Designing a Small Protein Binder for RaiA

The surface considered here, on the ribosome-associated translation inhibitor RaiA from Alphaproteobacteria, takes in a stretch of beta sheet, the helix beside it and nearby loops. The structures are computer models, so every effect on binding is a prediction and not a measurement.

Target sequence: MTIPLEIHFHGLEKSDAVENRIREKFAKLERHFDRMSHCRVVVEAPHRSPQKPKVFQVKIEISVPGRQALVITQEREGTKANEDLSLAIRDAFEAAQRHVDAMAEKLSSRVKSERGRRRPKPDTQADL

Starting binder, 78 residues: GVYLEAELHEDGSLEVVAEFFADPDDGYQLTANNMSFTKESYKRAPERLEKMMRRNGASDEDVRIAVSQLRRFLRKLQ

Predicted starting complex, target first:
């Protein structure tokens, strides 16, 4: 089943190549996590400021029925605009995959909690 | 609360992840801020993290904790 994917561009022109790359990454993510009901990707270009680093931002919003939304924001600073955008997209989807994998593990594995923070501390006052 | 991870890659780049909840009651939104810095720019990572976390709705306390942890990590790299 294919879920809805929205792709939005802010501060740059729509690009078929960039959209296709996002769709390829999304298809991979969808195979790993089948609980998504909707996904939105927002790509922002850097503001024109000669004195500041150029920063691309990619935001991925993932809706999961019955759960909170997962929001990934990836920033990438660089000097090679086309390469930096491509890397920002890659990194955003890799982060999204890590977080959906963690969510899926939590949803499916309930008995084998390793240890939250620490096991309860024993009394050290006992003199046996 | 807030969770921070930082990793230095082999090429000298730094990846930073901060996770926090915008609505902690029951329908909370998990927000993850992922940032990548070059080896030439990662000294500014604490300032950039603060700005991003505040933009994404983190509390002042969560910002302070995350930035402090990142500064501690960066000190160990020197």
């Amino acid at each position: 089943m294919t879920i809805p994917l929205e792709i939005h561009f802010h501060g740059l022109e729509k690009s078929d190549a960039v959209e296709n790359r996002i769709r390829e990454k999304f298809a991979k993510l969808e195979r790993h996590f089948d609980r998504m009901s909707h996904c939105r990707v927002v790509v922002e270009a850097p503001h024109r400021s000669p004195q500041k680093p150029k920063v691309f931002q990619v935001k991925i919003e993932i809706s999961v029925p019955g759960r909170q939304a997962l929001v990934i924001t990836q920033e990438r600073e660089g000097t090679k605009a086309n390469e930096d955008l491509s890397l920002a997209i890659r990194d955003a989807f890799e982060a999204a995959q890590r977080h959906v994998d963690a969510m899926a593990e939590k949803l499916s594995s309930r008995v084998k909690s390793e240890r939250g923070r620490r096991r309860p501390k024993p009394d050290t006052q006992a003199d046996l | 609360g807030v969770y921070l991870e930082a990793e230095l890659h082999e090429d000298g780049s730094l990846e930073v992840v901060a996770e926090f909840f915008a609505d902690p009651d029951d329908g909370y939104q998990l927000t993850a801020n992922n940032m990548s810095f070059t080896k030439e720019s990662y000294k500014r990572a604490p300032e950039r993290l603060e700005k991003m976390m505040r933009r994404n709705g983190a509390s002042d306390e969560d910002v302070r904790i995350a930035v402090s942890q990142l500064r501690r990590f960066l000190r160990k790299l020197q």

The starting binder has no reliably modelled position on the target. Each round alters the best design so far and is judged against it.

Round 1 changes E to R at position 19, L to K at 30 and R to D at 48. Compared with the start, this binder shows a predicted loss of affinity. All three replacements alter charge, in the binder's second strand, third strand and first helix respectively. Neither design docks reliably, so contacts cannot explain the loss.

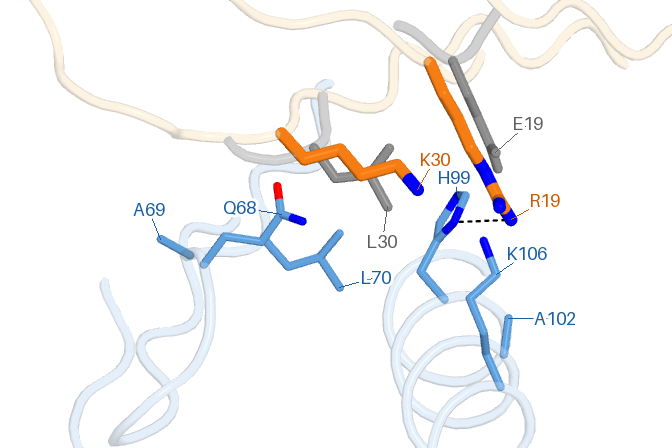
L to K at 30 and E to R at 19 near target L70 and H99, with old side chains gray, new ones orange and target residues blue. Dashes in these pictures mark polar contacts in a single prediction; the text counts only contacts that most of the models share.

Round 2 changes E to I at position 19, M to L at 52 and F to Y at 73. The variant may well bind as tightly as the start, by prediction. I19 rests against target H99 and L52, in the first helix, against target T73 and E75, while Y73 in the second helix finds no lasting partner. These contacts bring no net gain, and the start is retained.

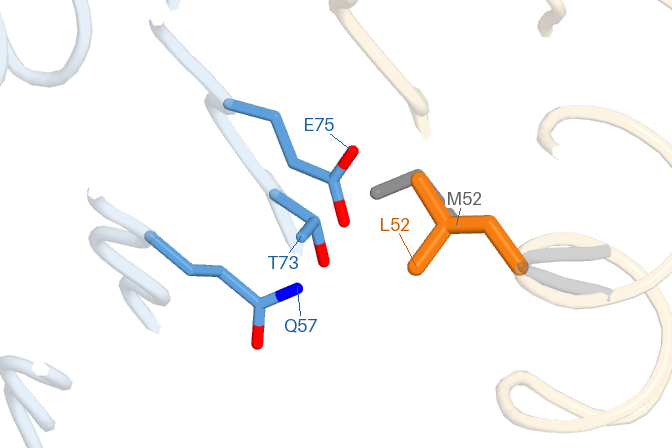
M to L at 52 near target Q57, T73 and E75, with the old binder overlaid on the new pose.

Round 3 changes V to L at position 17, which is predicted to be neutral for affinity. The larger second-strand side chain makes no stable contact with the target, and it is not kept.

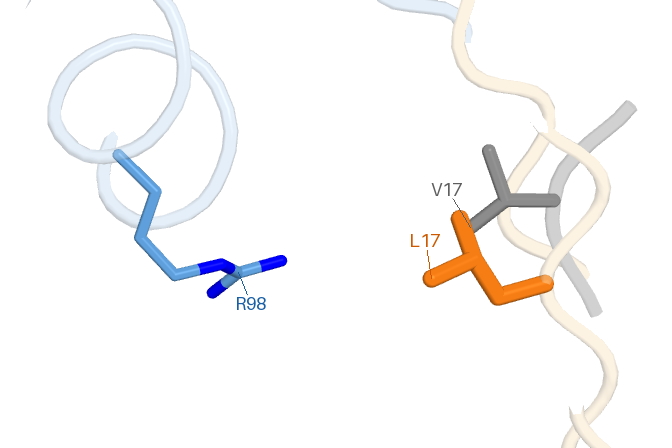
V to L at 17 near target R98.

Round 4 changes E to D at position 19, G to P at loop position 27 and M to Q at 52. Predicted recognition of the target is about the same. A shorter acid, a stiffer loop and a more polar helix residue still leave the binder without a definite placement.

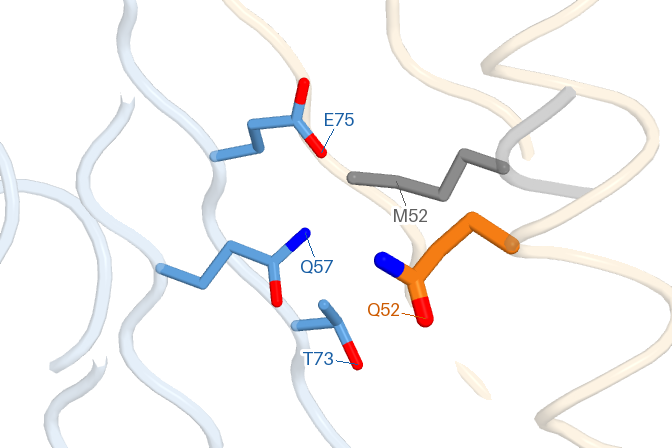
M to Q at 52 near target Q57, T73 and E75.

Round 5 changes E to A at position 19, G to D at 27 and A to V at 32. This binder shows essentially no change in predicted affinity. A19 and D27 hold no target contact. V32, in the third strand, forms backbone hydrogen bonds with target V71 and T73 and lies against I72 and H99. Despite this strand pairing, the start remains the best design so far.

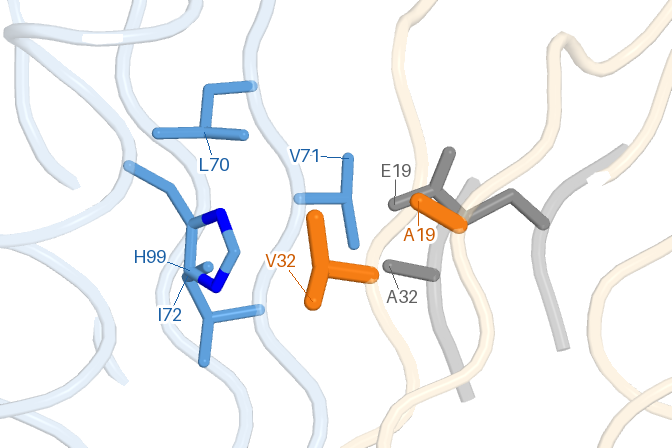
A to V at 32 and E to A at 19 near target V71, I72 and H99.

Round 6 changes T to V at position 31. On its own, this replacement is expected to tighten binding. Where the start had no dependable pose, V31 in the third strand now packs against target V71. Valine keeps threonine's branched, strand-favoring shape but trades its hydroxyl for a methyl, which probably suits a nonpolar neighbor. V31 is carried forward.

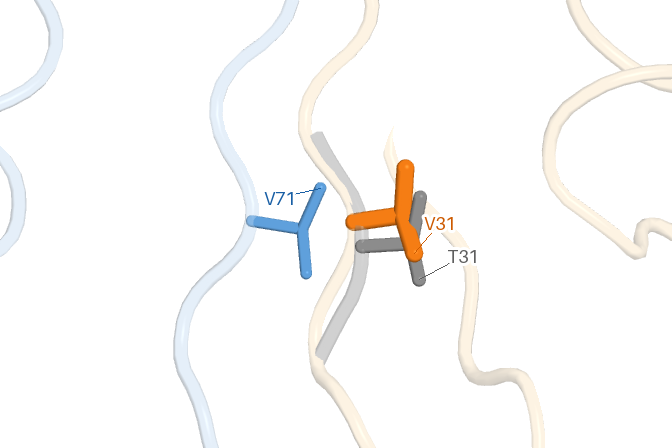
T to V at 31 beside target V71.

Round 7 changes E to K at position 5, and the prediction is affinity-neutral. In the first strand, E5 only grazes P122 and Q125 in the target's tail, and K5 has no lasting contact. The binder shifts, but charge seems to matter little here, and E5 stays.

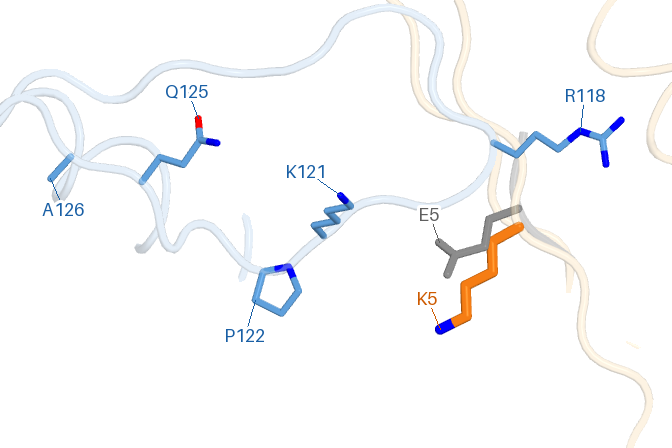
E to K at 5 near target K121, P122 and Q125.

Round 8 changes E to D at position 5, A to P at 32 and R to A at 55. Predicted recognition is much poorer, and the binder loses its defined placement. A32 had paired with the backbone of target V71 and T73, and proline lacks the amide hydrogen such pairing needs. That is a likely cause, but alanine also removes R55's salt bridge to target E44 and hydrogen bond to Q57, so the blame cannot be assigned.

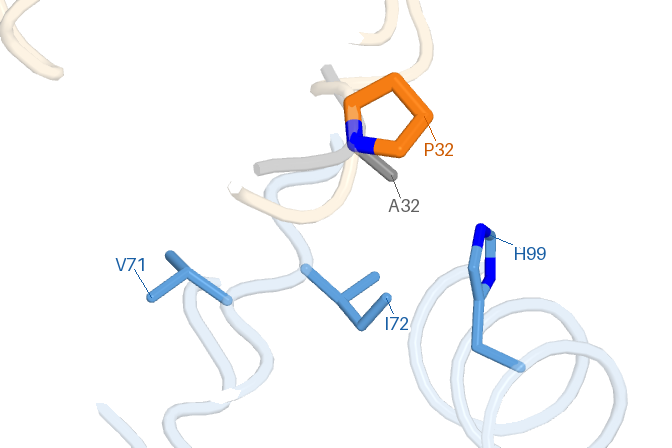
A to P at 32 near target V71, I72 and H99, with the variant overlaid on the earlier pose.

Round 9 changes S to T at position 68. Modelled affinity matches that of the best design so far. The pose moves, but neither side chain in the second helix engages the target, and S68 stays.

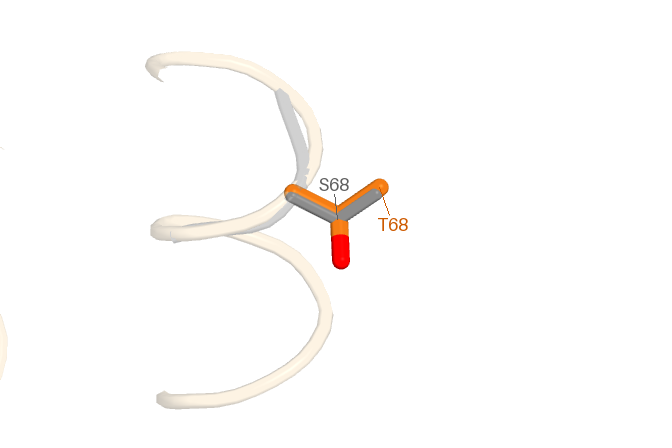
S to T at 68, with the old binder overlaid on the new pose and no target residue close enough to draw.

Round 10 changes T to L at position 38. This single replacement is predicted to bind far more tightly. T38, in the loop after the third strand, only brushes target E77. L38 packs against P53 and E77 and makes a backbone hydrogen bond to E77. The longer nonpolar side chain plausibly anchors this end of the strand. As the binder moves, its E40 also meets P53, while its R44 loses a salt bridge to E77 and its R55 a hydrogen bond to Q57. L38 is kept.

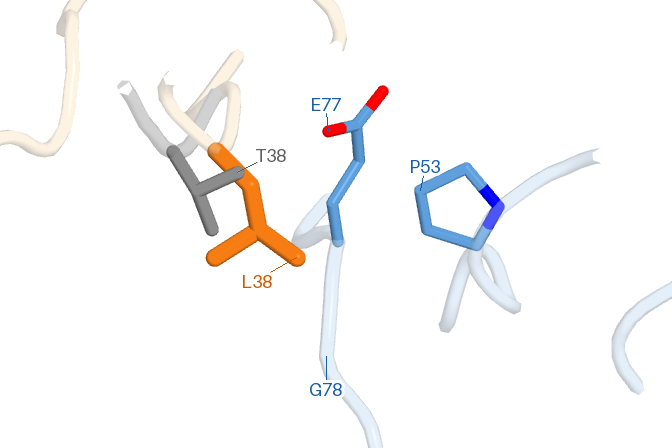
T to L at 38 among target P53, E77 and G78.

Round 11 changes R to A at position 44, R to I at 48 and N to A at 56, all in the first helix. The set is predicted to reduce affinity sharply. Binder R48 had formed salt bridges with target E75 and E77, whereas I48 scarcely reaches E75. The light contacts of R44 and N56 vanish too, as do several elsewhere. Losing the positive charge that faces two acids is a plausible cause, though it is not tested alone.

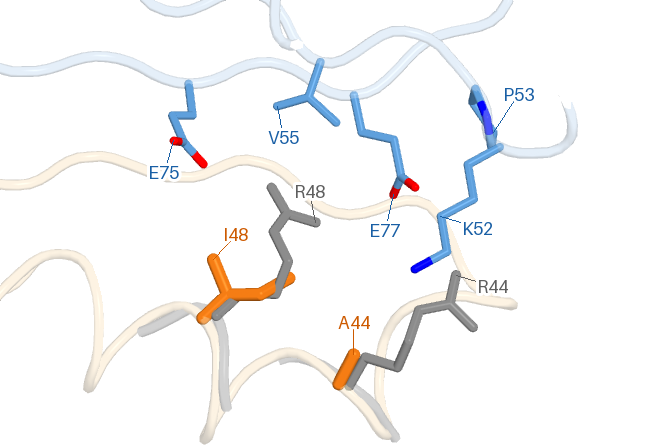
R to I at 48 and R to A at 44 near target P53, E75 and E77.

Round 12 changes Y to H at position 3, E to I at 19 and S to Y at 36. Recognition is predicted to improve. Y36 keeps serine's backbone pairing with target E75 and E77 and adds packing against Q74 and R76, whose long side chains suit a flat ring. H3 gives up contact with target P120, and I19 still touches H99 but cannot hydrogen bond to it. The pose adjusts, bringing L38 onto target G78. The ring may be the useful addition, but the three are tested and carried forward together.

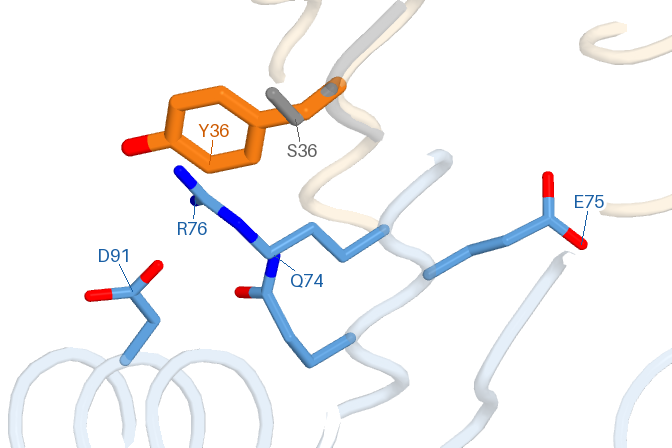
S to Y at 36 near target Q74, E75, R76 and D91.

Round 13 changes Y to S at position 28, F to K at 37 and R to H at 55. This binder shows a large predicted loss of affinity and no longer docks reliably. Before, Y28 skimmed target Q68 and A69, F37 lay against E77, and R55 bonded to E44 and Q57. Two rings and a long basic side chain go at once, and any could matter.

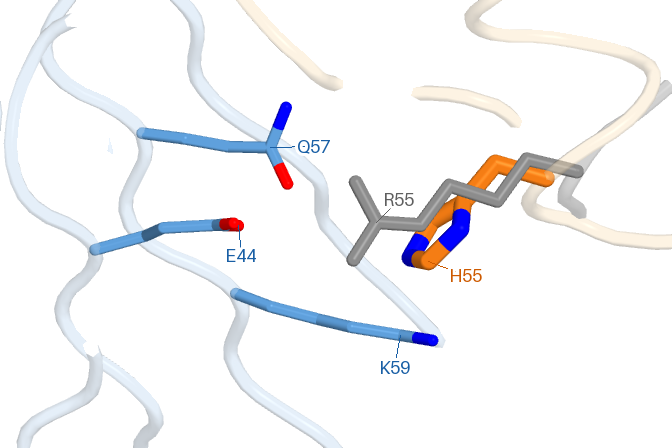
R to H at 55 near target E44, Q57 and K59, with the variant overlaid on the earlier pose.

Round 14 changes F to Y at position 20, A to V at 32 and N to V at 33. The variant is expected to bind more tightly. V32 preserves alanine's backbone pairing and contact with target H99, and also reaches I72. V33, like asparagine, only brushes T73, and position 20 stays clear of the target. With the pose shifted, binder F21 meets target K106 and H3 meets Q125, while I19 leaves H99. The valines may steady the strand, but V32 brought no gain with different companions in round 5. All three are kept.

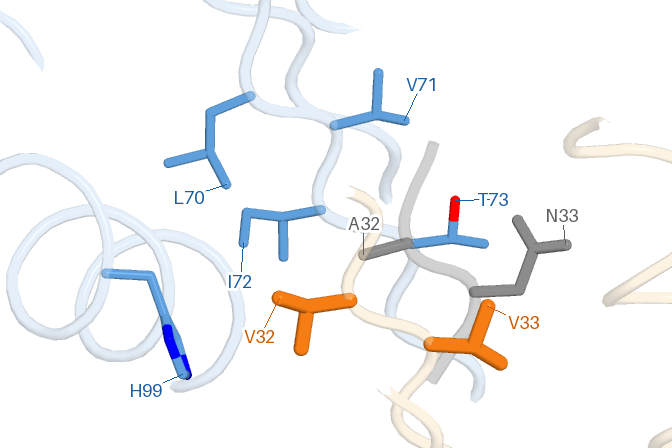
A to V at 32 and N to V at 33 near target V71, I72, T73 and H99.

Round 15 changes Y to R at position 36, which is predicted to reduce affinity. Arginine retains the backbone pairing and touches target R76, but loses the packing on Q74 and brings its own positive charge close to R76. Repulsion and poorer packing probably both contribute, and binder V31 also leaves target V71. Y36 stays.

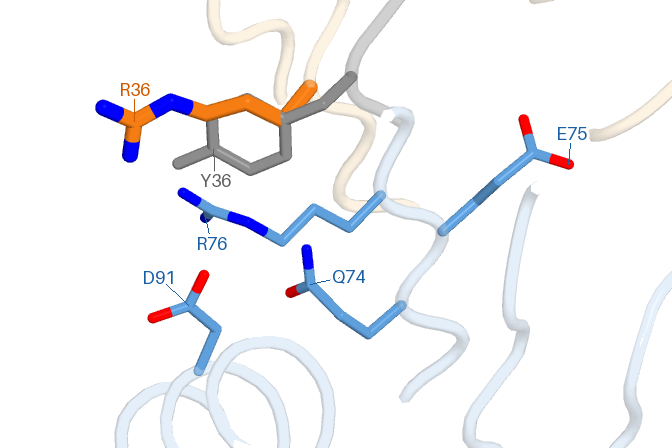
Y to R at 36 near target Q74, R76 and D91.

Round 16 changes V to Y at position 33, M to T at 52 and K to I at 76. Modelled recognition is much poorer. Y33 gains packing on target T73 and E75 and a hydrogen bond to E75. However, M52 had covered those same residues, and the shorter T52 hardly reaches E75. I76, in the second helix, loses lysine's hydrogen bond to the backbone of target L128, and binder V31 again leaves V71. The new contacts apparently cannot offset these losses.

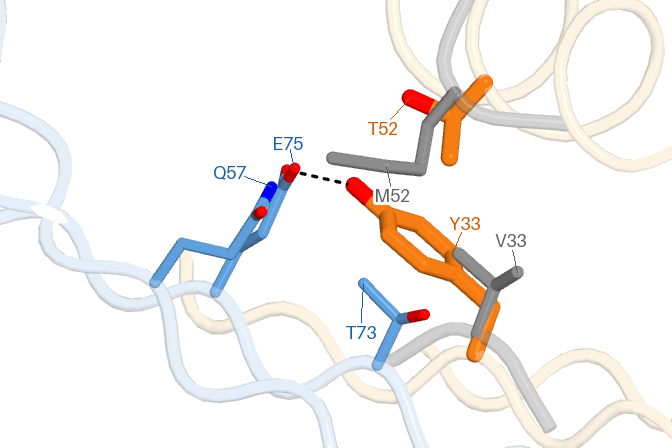
M to T at 52 and V to Y at 33 near target Q57, T73 and E75.

Round 17 changes L to F at position 4, Y to K at 36 and L to F at 38. Predicted affinity falls far below that of the best design so far. K36 gains a salt bridge to target D91, but sits near the positive R76 and R90 and loses the ring's packing and the backbone bond to E77. F38 merely grazes R76 and E77, without leucine's hold on P53 and G78, and F4 loses a faint contact with Q125. The charge problem echoes round 15, and the ring at 38 may fit poorly, though their effects are not separated.

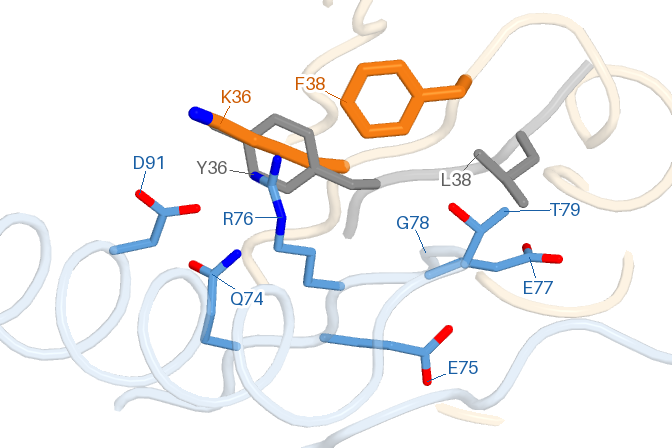
Y to K at 36 and L to F at 38 near target R76, E77, G78 and D91.

Round 18 changes D to N at position 26, R to K at 55 and Q to H at 69. The variant is predicted to bind less tightly. Positions 26 and 69 stay out of contact, while K55 bonds to target E44 and Q57, where R55 in this design only brushes Q57. These local gains do not explain the outcome. The shifted pose may, since binder H3, F21 and V31 lose their packing on target Q125, K106 and V71.

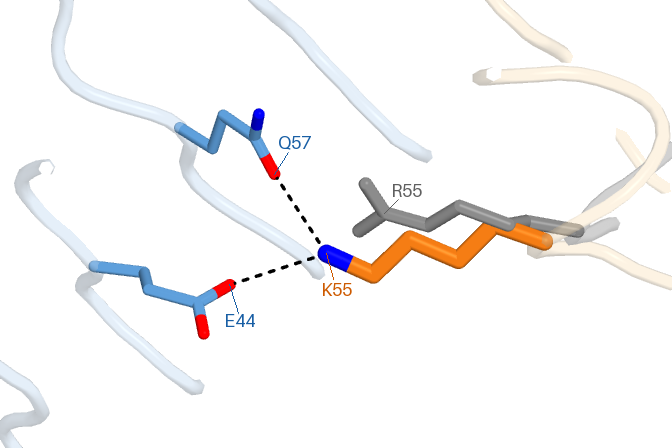
R to K at 55 near target E44 and Q57.

Round 19 changes G to R at position 27, Y to L at 28 and R to N at 72. The set is predicted to be affinity-neutral. L28 exchanges tyrosine's packing on target R110 for a backbone hydrogen bond with A69. R27 loses a slight contact with target R67, position 72 remains unengaged, and binder H3 and Q29 lose their packing. Gains and losses seem to balance, and nothing is carried forward.

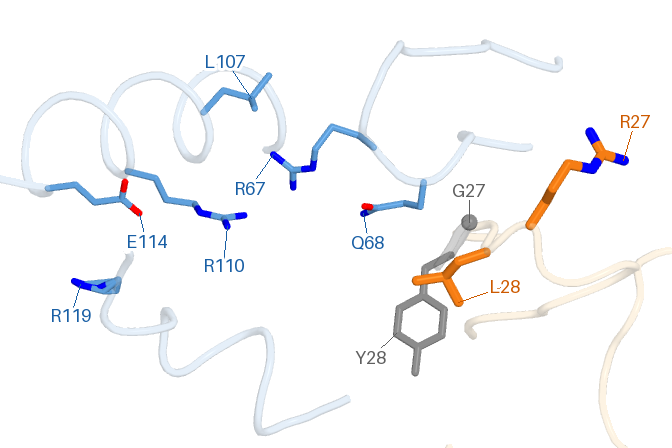
Y to L at 28 and G to R at 27 near target R67, Q68 and R110.

The best design overall comes from round 14 and carries H3, I19, Y20, V31, V32, V33, Y36 and L38. It is predicted to bind far better than the start, with a confidently modelled interface.

Final binder: GVHLEAELHEDGSLEVVAIYFADPDDGYQLVVVNMYFLKESYKRAPERLEKMMRRNGASDEDVRIAVSQLRRFLRKLQ

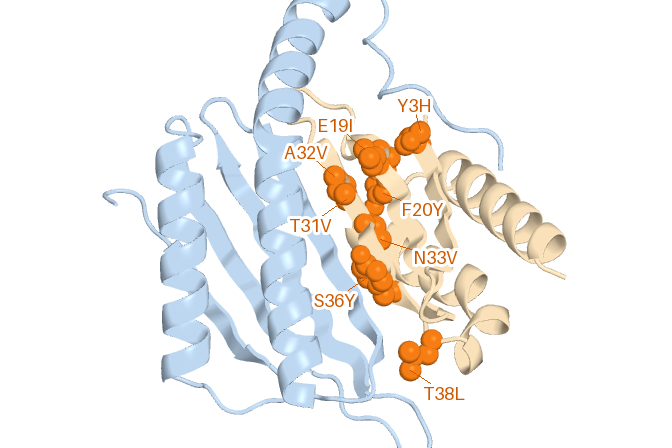
The final complex, with the target pale blue, the binder pale orange and side chains that differ from the start as orange spheres.

The predictions favor a binder that extends the target's sheet, with binder positions 30, 32, 34 and 36 pairing along the backbone from target A69 to E77. The clearest side-chain preferences, each tested alone, are valine over threonine at 31 against target V71, leucine over threonine at 38 against P53, E77 and G78, and tyrosine over arginine at 36 against Q74 and R76. Grouped replacements give weaker support to a small nonpolar residue at 32 facing target I72 and H99, arginine at 48 facing the acidic E75 and E77, and a side chain at 52 long enough to cover T73 and E75.

The models argue against positive charge at 36 and, less directly, against proline in the pairing strand, a bulky ring at 38, and removing the arginine at 48 or 55. The replacements tried at 5, 17 and 68 make little difference alone. A new salt bridge or hydrogen bond offers no predicted advantage in the variants that also lose packing along the paired strand.